Designing a minibinder against an Acetobacteraceae host attachment protein

The surface that this binder covered on its target, a host attachment protein from Acetobacteraceae, was a patch of valine-rich strands bordered by loops. Near the target's N-terminus, lysine and arginine side chains supplied positive charge, while a loop near its C-terminus offered tryptophans and prolines.

Target sequence: MPKKRPVVWVAIADGEHARVVAPTAVRHQFATRIAIDSVTAHKRAAELGGDRPGRVFESATTARHAVVPKNDPHELAKRKFVSEVARTLNEHAQQNAFDRLVLVAPSRTLHDLREELGPQAAAKVVGMVAKDLTGVKDNELPPHLAEWWVPPPGEFP

Starting binder sequence: MKEYEEMTKEEKSKRVVEIIDYMMDRYKKLGRDENARMAYYFYLNIMFDEIEENSKAFDVLSELFDKAETASLKTLIKLRDKLKAAL

In silico complex, binder last:
């Protein structure tokens, strides 16, 4: 029975963008394996703002203001996007697409992801990095991970 | 035709020894600190590039991967020595 090479994924996310990167055959380089599109989340936020005049009107005067509102369409879209990221990671974990997972996201997004990761994905998490690196190109990632990702001698591109 | 890009088996084995010794040195200093843990998995991943999938060394490295979070330093050292012997 041949053994499968273990797979390590790094999920990089914020409330609007996410991708999964993995090491490549070029040592210490990362390449994107999955990109998660936030266009639907932004589009739905605009539609919700325009399509919800009656609901907002109904809740304006009562105890609903006592709850920190989730009425902001932008914040609802971010929360929904993070849920979609978690769902994607959960599906791939169930398929054994990866064996270990590192999460890289702002602290709020890390918190939200951890709440929604299922047991299979959560058991594979080996590290969390509280940074927003969604804007960082794949080939520029290593310096931003340097506190944790210290390559052995002779492994620099 | 073949150049520095294609390493011999002996060169790959020497590289694996360098990396596992580096990893163990970091483990002795840092243990299983959350940030250091991430690095161990990347060192292991790099070593898999240098080892044939149907080899005894591959099986040992797979065991190291599975046990990186749970095994004692003494056990990890034994697995490192076993890896070196299988190369």
């Amino acid at each position: 029975m041949p053994k499968k090479r273990p797979v390590v994924w790094v999920a990089i996310a914020d409330g609007e963008h996410a991708r999964v990167v993995a090491p490549t055959a070029v040592r210490h380089q990362f390449a994107t394996r999955i990109a998660i599109d936030s266009v639907t989340a932004h589009k739905r936020a605009a539609e919700l703002g325009g399509d919800r005049p009656g609901r907002v009107f109904e809740s304006a005067t009562t105890a609903r203001h006592a709850v920190v509102p989730k009425n902001d369409p932008h914040e609802l879209a971010k929360r929904k996007f993070v849920s979609e990221v978690a769902r994607t990671l959960n599906e791939h974990a169930q398929q054994n697409a990866f064996d270990r997972l590192v999460l890289v996201a702002p602290s709020r997004t890390l918190h939200d992801l951890r709440e929604e990761l299922g047991p299979q994905a959560a058991a594979k998490v080996v590290g969390m990095v509280a940074k927003d690196l969604t804007g960082v190109k794949d080939n520029e990632l290593p310096p931003h991970l340097a506190e944790w990702w210290v390559p052995p001698p002779g492994e620099f591109p | 035709m073949k150049e520095y890009e294609e390493m011999t088996k002996e060169e790959k084995s020497k590289r694996v020894v360098e990396i596992i010794d580096y990893m163990m040195d970091r483990y002795k200093k840092l243990g299983r600190d959350e940030n250091a843990r991430m690095a161990y998995y990347f060192y292991l991943n790099i070593m898999f590039d240098e080892i044939e999938e149907n080899s005894k060394a591959f099986d040992v490295l797979s065991e190291l991967f599975d046990k990186a979070e749970t095994a004692s330093l003494k056990t990890l050292i034994k697995l490192r020595d076993k890896l070196k012997a299988a190369l």

The binder was an 87-residue helical protein. Its second helix lay across the strands, and its first and third helices reached the flanking loops. At each step, a script made one or more replacements in the running best, meaning the best design found up to that point. All structures and binding effects described here were computed, not observed in an experiment.

1. Phe48 to Leu, placed in the starting design, appeared highly unfavorable to predicted binding. Phe48, on the binder's second helix, had rested against the target's Arg5 and Pro6. With leucine there, the binder could not be placed reliably on the target. A flat aromatic ring can lie along an arginine or a proline, and the smaller, branched leucine may have been a poor substitute.

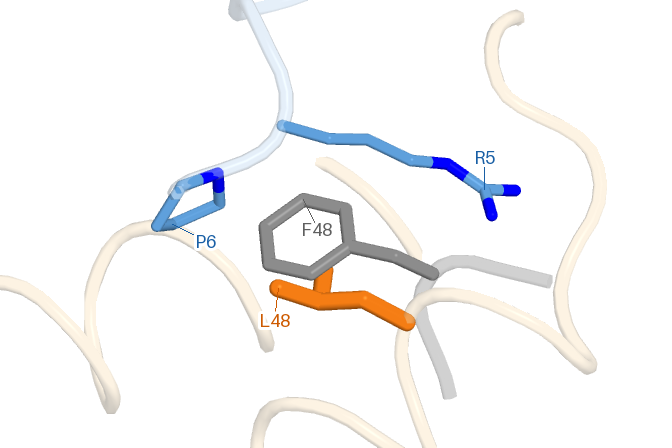
Phe48 to Leu, with the old side chain in gray, the new one in orange, and the target's Arg5 and Pro6 in blue. Dashes in these pictures mark polar contacts in a single prediction; only those that persist from model to model count as bonds in the text.

2. In the Phe65 to Val variant, modelled binding was far weaker than in the running best. From the third helix, Phe65 had reached the target's Pro6, Val8, Asp99 and Arg100. The variant had no dependable binding position. Valine is also hydrophobic, which suggests that this site needed the ring's size or shape as well as its oily character.

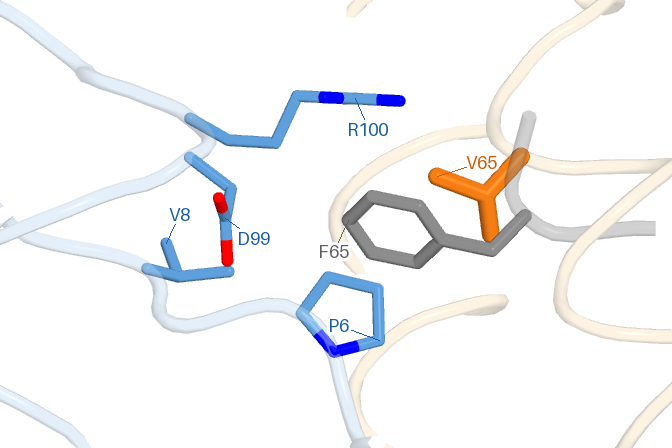
Phe65 to Val beside the target's Pro6, Val8, Asp99 and Arg100.

3. Ile46 to Met together with Phe65 to Gln strongly disfavored computed binding. Ile46, on the second helix, had touched the target's His28 and Trp149, but the new complex was too uncertain to interpret. Losing the Phe65 ring again could have been enough to cause the drop, so the effect of the methionine remained unknown.

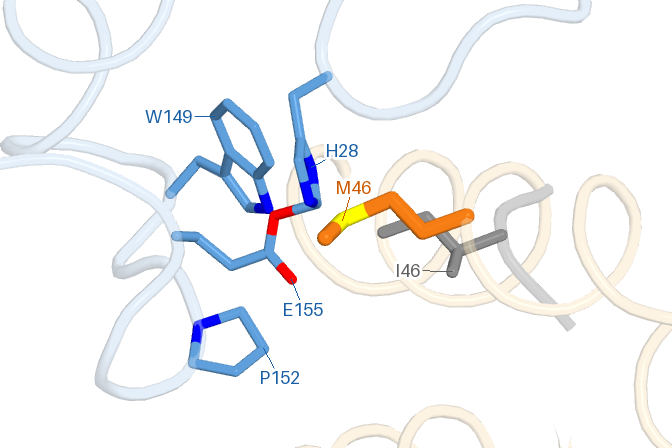
Ile46 to Met near the target's His28, Trp149, Pro152 and Glu155.

4. Arg15 to Lys, on the first helix, seemed very unfavorable to predicted binding. Arg15 had formed a salt bridge with the target's Glu155 and a hydrogen bond to the backbone of Pro153, despite the like charge of target Arg27 nearby. No trustworthy arrangement emerged with lysine. It keeps the positive charge, so arginine's longer reach or broader hydrogen-bonding group may have mattered.

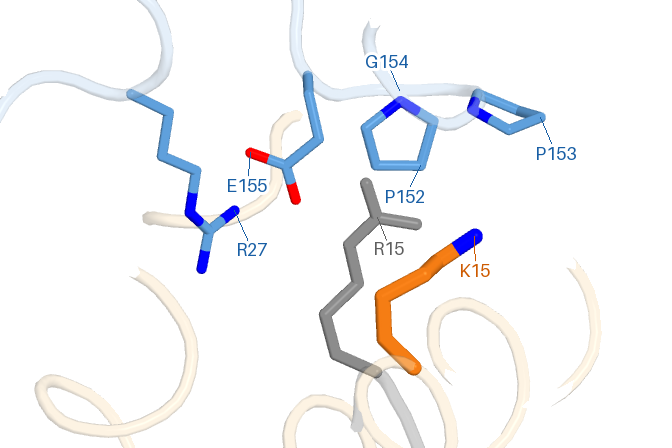
Arg15 to Lys, laid onto the earlier design's pose, with the target's Arg27 and Pro152 through Glu155.

5. With Phe48 to Val and Phe65 to Gln, binding was expected to be far weaker than in the running best. The pair removed the rings that had covered the target's Pro6 and its neighbors, and the binder's position became uncertain. This agreed with the earlier single replacements at both sites. The starting design remained the running best.

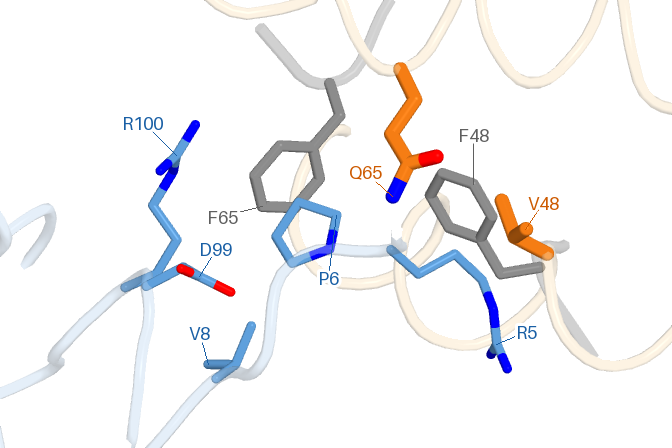
Phe48 to Val and Phe65 to Gln around the target's Arg5, Pro6, Val8, Asp99 and Arg100.

6. Tyr4 to Gln combined with Asn45 to Asp favored predicted binding, and both were carried forward. On the second helix, Asn45 had hydrogen-bonded to the target's Arg5. Aspartate, similar in shape but negatively charged, made a salt bridge there while keeping the backbone hydrogen bond and the contact with target Pro23. In the binder's opening loop, Tyr4 had made no lasting contact, and Gln4 only grazed target Arg27. The salt bridge was an appealing explanation, but this step could not separate the two replacements.

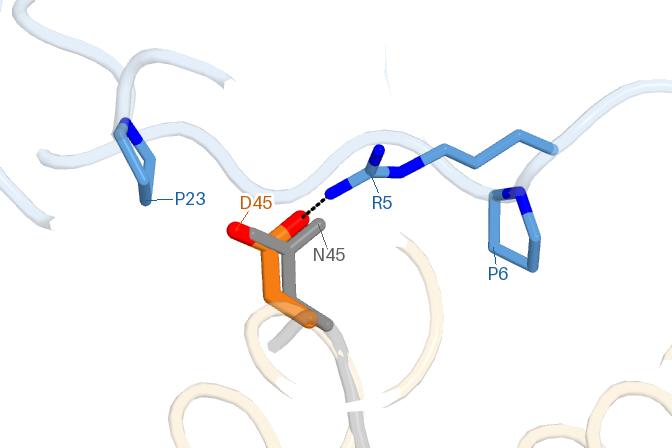
Asn45 to Asp beside the target's Arg5, Pro6 and Pro23.

7. Ile46 to Pro, placed in the new running best, appeared unfavorable to modelled binding. In that design Ile46 had leaned on the target's Glu155, whereas proline just brushed Arg5. Other contacts disappeared too, including the salt bridge from binder Arg15 to target Glu155 and the packing of binder Ile19 against target Pro152. Proline lacks the backbone hydrogen that a helix relies on, so it may have distorted the second helix.

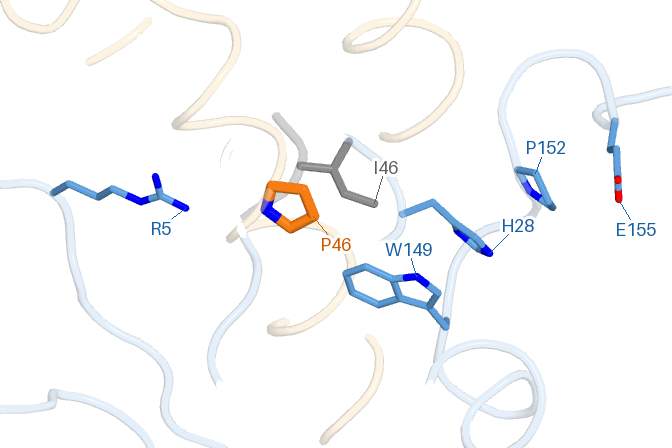
Ile46 to Pro with the target's Arg5, His28, Trp149, Pro152 and Glu155.

8. In the variant carrying Arg26 to Trp and Glu34 to Trp, computed binding was much weaker than in the running best. Arg26, on the first helix, had lain against the target's Val150, and Glu34, on the second, had skimmed Val126 and Met128. The variant found no convincing position. Bulky rings may have crowded this edge of the interface, or the lost charges may have mattered.

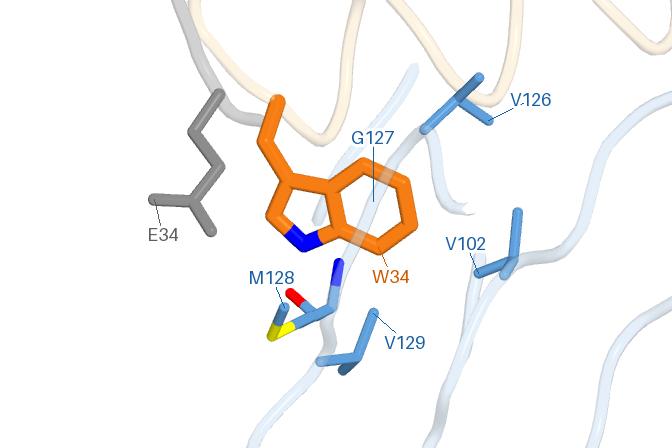
Glu34 to Trp near the target's Val102 and Val126 through Val129.

9. Arg26 to Leu with Glu34 to Gln heavily disfavored predicted binding. Gln34 made a hydrogen bond to the backbone of the target's Met128, but Leu26 lost arginine's contact with target Val150. These smaller side chains made bulk alone an unlikely explanation for both steps. The original residues probably contributed something, though neither position was tested separately.

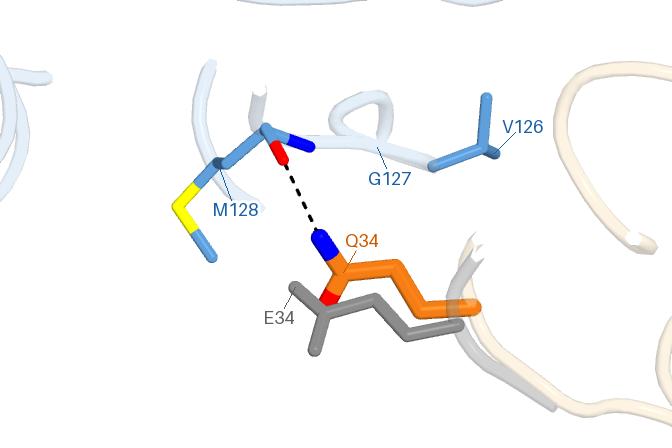
Glu34 to Gln beside the target's Val126, Gly127 and Met128.

10. Phe42 to Leu seemed favorable to predicted binding and joined the running best. From the middle of the second helix, Phe42 had sat among the target's Val10, Pro23, Phe30 and Trp149. Leucine kept those partners and added Val8 and Trp148. Nearby, binder Met38 gained contact with target Val126, and binder Tyr41 with target Val8, although Asp45 lost its packing against target Pro23. The compact, branched side chain may have fitted this hydrophobic pocket better and let the helix settle.

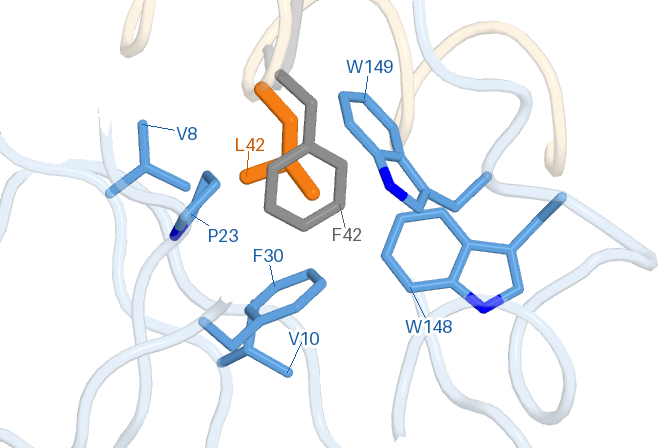
Phe42 to Leu among the target's Val8, Val10, Pro23, Phe30, Trp148 and Trp149.

11. With Tyr41 to His and Glu50 to Ala, both on the second helix, modelled binding was far weaker than in the running best. Histidine still touched the target's Arg100 and Val126 but lost tyrosine's hydrogen bond to Arg100 and its contact with Val8. The first helix also lost contacts with target Pro152 and Pro153. Position 50 only grazed target Ala25 before and after, making the shorter ring at 41 the likelier cause, though an unproven one.

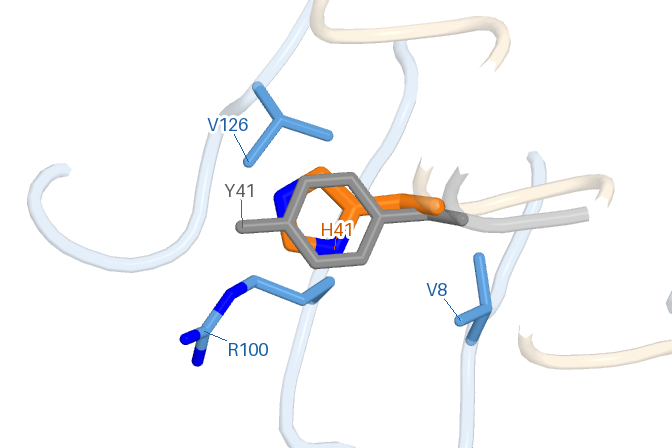
Tyr41 to His beside the target's Val8, Arg100 and Val126.

12. Gln4 to Tyr together with Asp49 to Asn strongly disfavored computed binding. Asp49, on the second helix, had formed a salt bridge with the target's Arg5, which neutral asparagine cannot do. Gln4 had held no consistent contact. The variant's placement was unreliable, and either replacement could have been responsible.

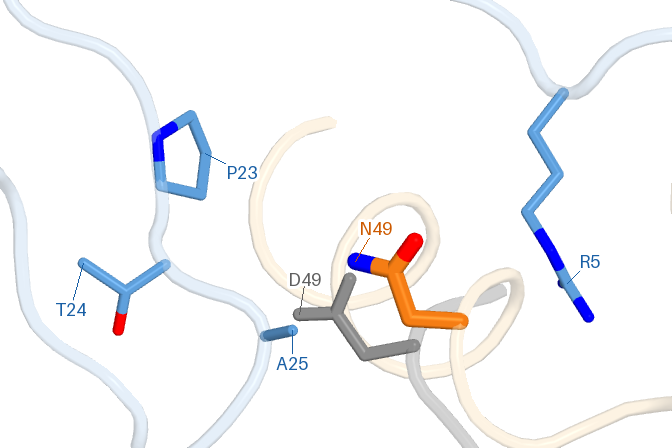
Asp49 to Asn near the target's Arg5, Pro23, Thr24 and Ala25.

13. Glu18 to Asn and Phe65 to His, placed in the running best, appeared highly unfavorable to predicted binding. Glu18, on the first helix, had only skirted the target's Pro153 and Gly154, while Phe65 had nestled against Pro6, Val8, Asp99 and Arg100. No clear binding arrangement remained. Histidine is aromatic but smaller and more polar, so the result fitted a need for a large hydrophobic ring at 65, without ruling out an effect of Asn18.

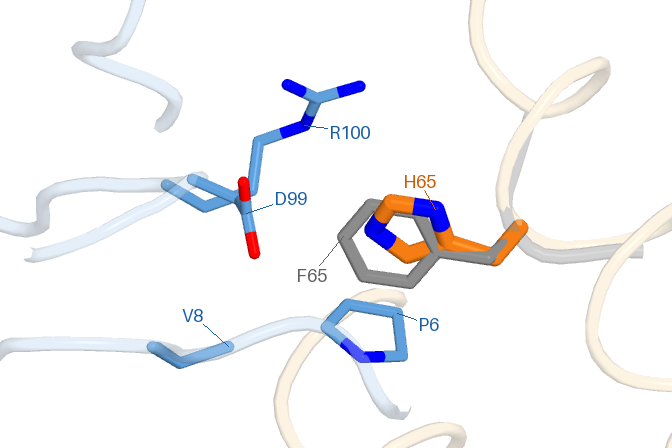
Phe65 to His beside the target's Pro6, Val8, Asp99 and Arg100.

14. In the variant with Gln4 to Tyr alone, expected binding was far weaker than in the running best. The binder no longer had a well-defined position, even though Gln4 had made no persistent contact with the target. The contacts did not explain this result. It did suggest that glutamine had contributed in step 6, and it meant that the drop in step 12 could not be pinned on losing Asp49.

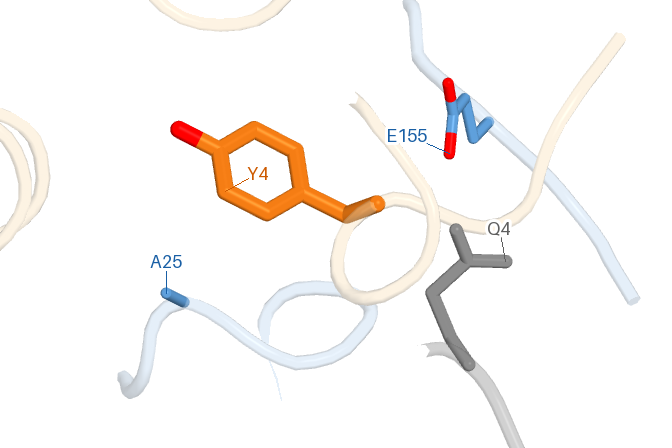
Gln4 to Tyr, laid onto the earlier design's pose, with the target's Ala25 and Glu155.

15. Met1 to Phe with Leu42 to Gly sharply disfavored modelled binding. Met1, at the tip of the binder's opening loop, had no regular partner on the target, whereas Leu42 had filled the hydrophobic pocket. The resulting complex was too uncertain to read. Glycine would leave that pocket empty and tends to loosen helices, making it the more plausible cause, although step 14 warned against dismissing changes in the loop.

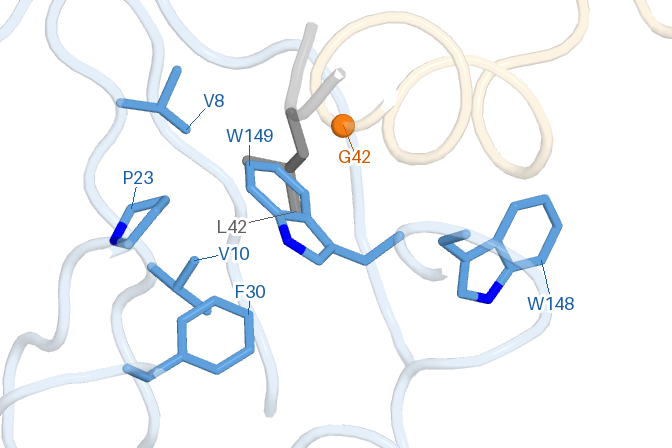
Leu42 to Gly among the target's Val8, Val10, Pro23, Phe30, Trp148 and Trp149.

16. Ile20 to Leu and Arg37 to Met seemed favorable to predicted binding, and both entered the running best. Neither new side chain, on the first and second helices respectively, touched the target consistently, and Arg37's hydrogen bond to the backbone of target Val126 was lost. The gains lay elsewhere: binder Tyr22 met target Val150, binder Ile46 met target Pro152, and binder Glu69 formed a salt bridge with target Arg100. The pair may have acted indirectly, by adjusting how the helices sat together.

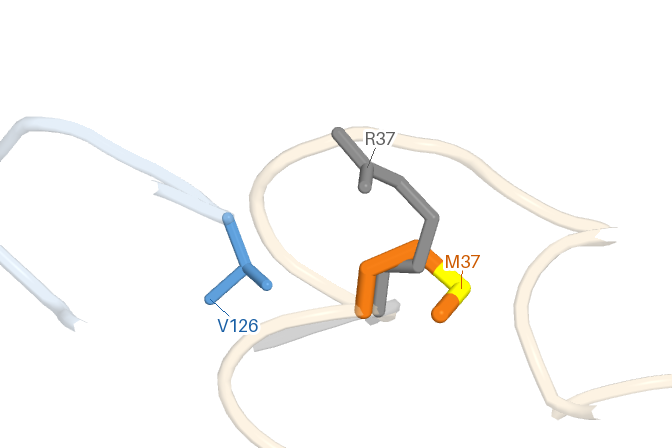
Arg37 to Met beside the target's Val126.

17. In the variant with Glu34 to Asp and Leu42 to Met, computed binding was much weaker than in the running best. Glu34 had rested on the target's Gly127, while the shorter aspartate scarcely reached Val126. Methionine touched the same pocket residues as leucine, so the contacts explained little of so large a drop. Its greater flexibility, the reduced reach at 34, or both may have been costly.

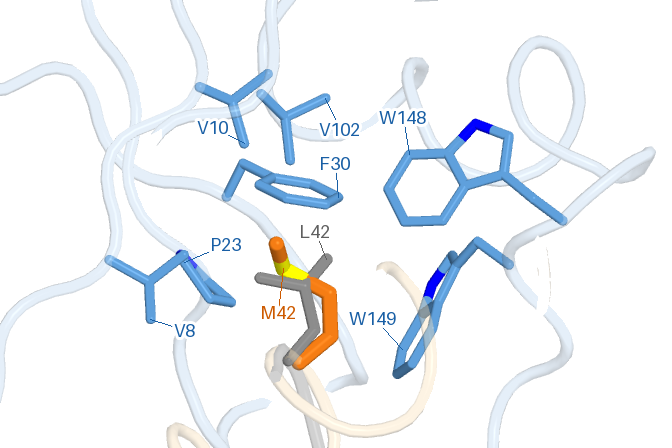
Leu42 to Met among the target's Val8, Val10, Pro23, Phe30, Val102, Trp148 and Trp149.

18. Tyr22 to Val with Glu50 to Leu had a roughly neutral influence on predicted binding, and neither was kept. On the first helix, Tyr22 had covered the target's Val150, Pro152 and Pro153, whereas valine reached only Pro153. Leu50 gained a contact with target Ala25, and binder Arg26 and Asp45 made new hydrogen bonds to the target backbone at Trp148 and Val8, respectively. Gains and losses may have cancelled out.

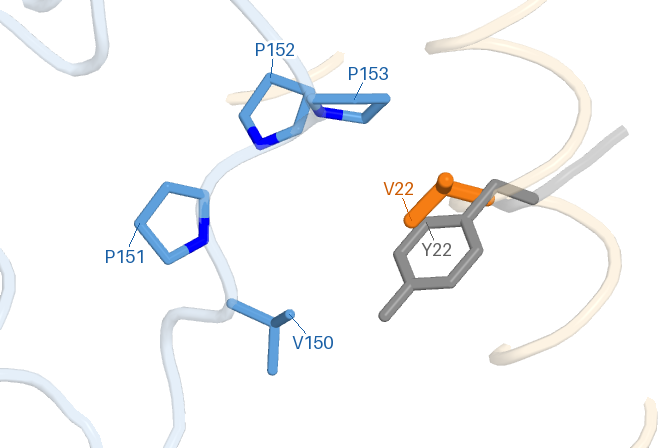
Tyr22 to Val beside the target's Val150, Pro151, Pro152 and Pro153.

The best design overall was the one from step 16, carrying Tyr4 to Gln, Ile20 to Leu, Arg37 to Met, Phe42 to Leu and Asn45 to Asp. Its predicted binding was far better than that of the starting design, and its interface was modelled with confidence.

Final binder sequence: MKEQEEMTKEEKSKRVVEILDYMMDRYKKLGRDENAMMAYYLYLDIMFDEIEENSKAFDVLSELFDKAETASLKTLIKLRDKLKAAL

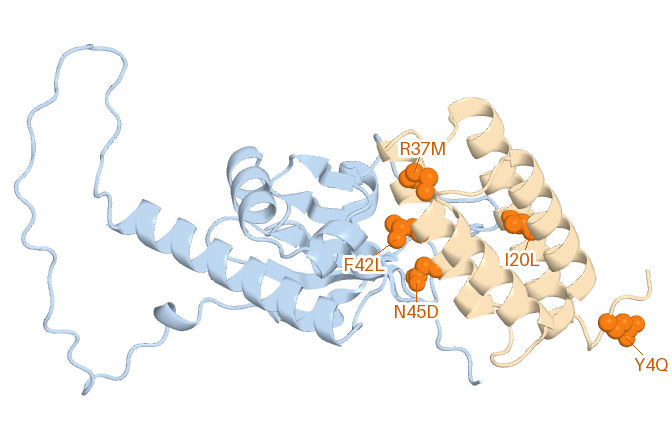
The whole final complex, with the target in pale blue, the binder in pale orange, and the side chains that differ from the start as orange spheres.

Taken together, the predictions favored a hydrophobic helix face laid across the target's strands. Binder position 42 did best with leucine, in the pocket lined by target Val8, Val10, Pro23, Phe30, Trp148 and Trp149. Beside it, binder Met38 covered neighboring valines, and Tyr41 combined ring packing with a hydrogen bond to target Arg100. The binder's Ile19, Tyr22, Arg26, Tyr43 and Ile46 lined the target's proline-rich loop, although Tyr22 could be traded away when position 50 also changed.

Around the target's N-terminal loop, the favored designs had phenylalanine at binder positions 48 and 65 and aspartate at 45 and 49, facing target Arg5, though neither aspartate was tested alone. The predictions also preferred glutamine to tyrosine at binder position 4, Leu20 and Met37 as a pair, and, in the starting design, arginine to lysine at 15.

The predictions argued against shrinking the rings at 48 and 65 and against putting proline at 46. With less certainty, because the replacements came in pairs, they also disfavored glycine or methionine at 42, histidine at 41, and replacing Arg26 and Glu34 together.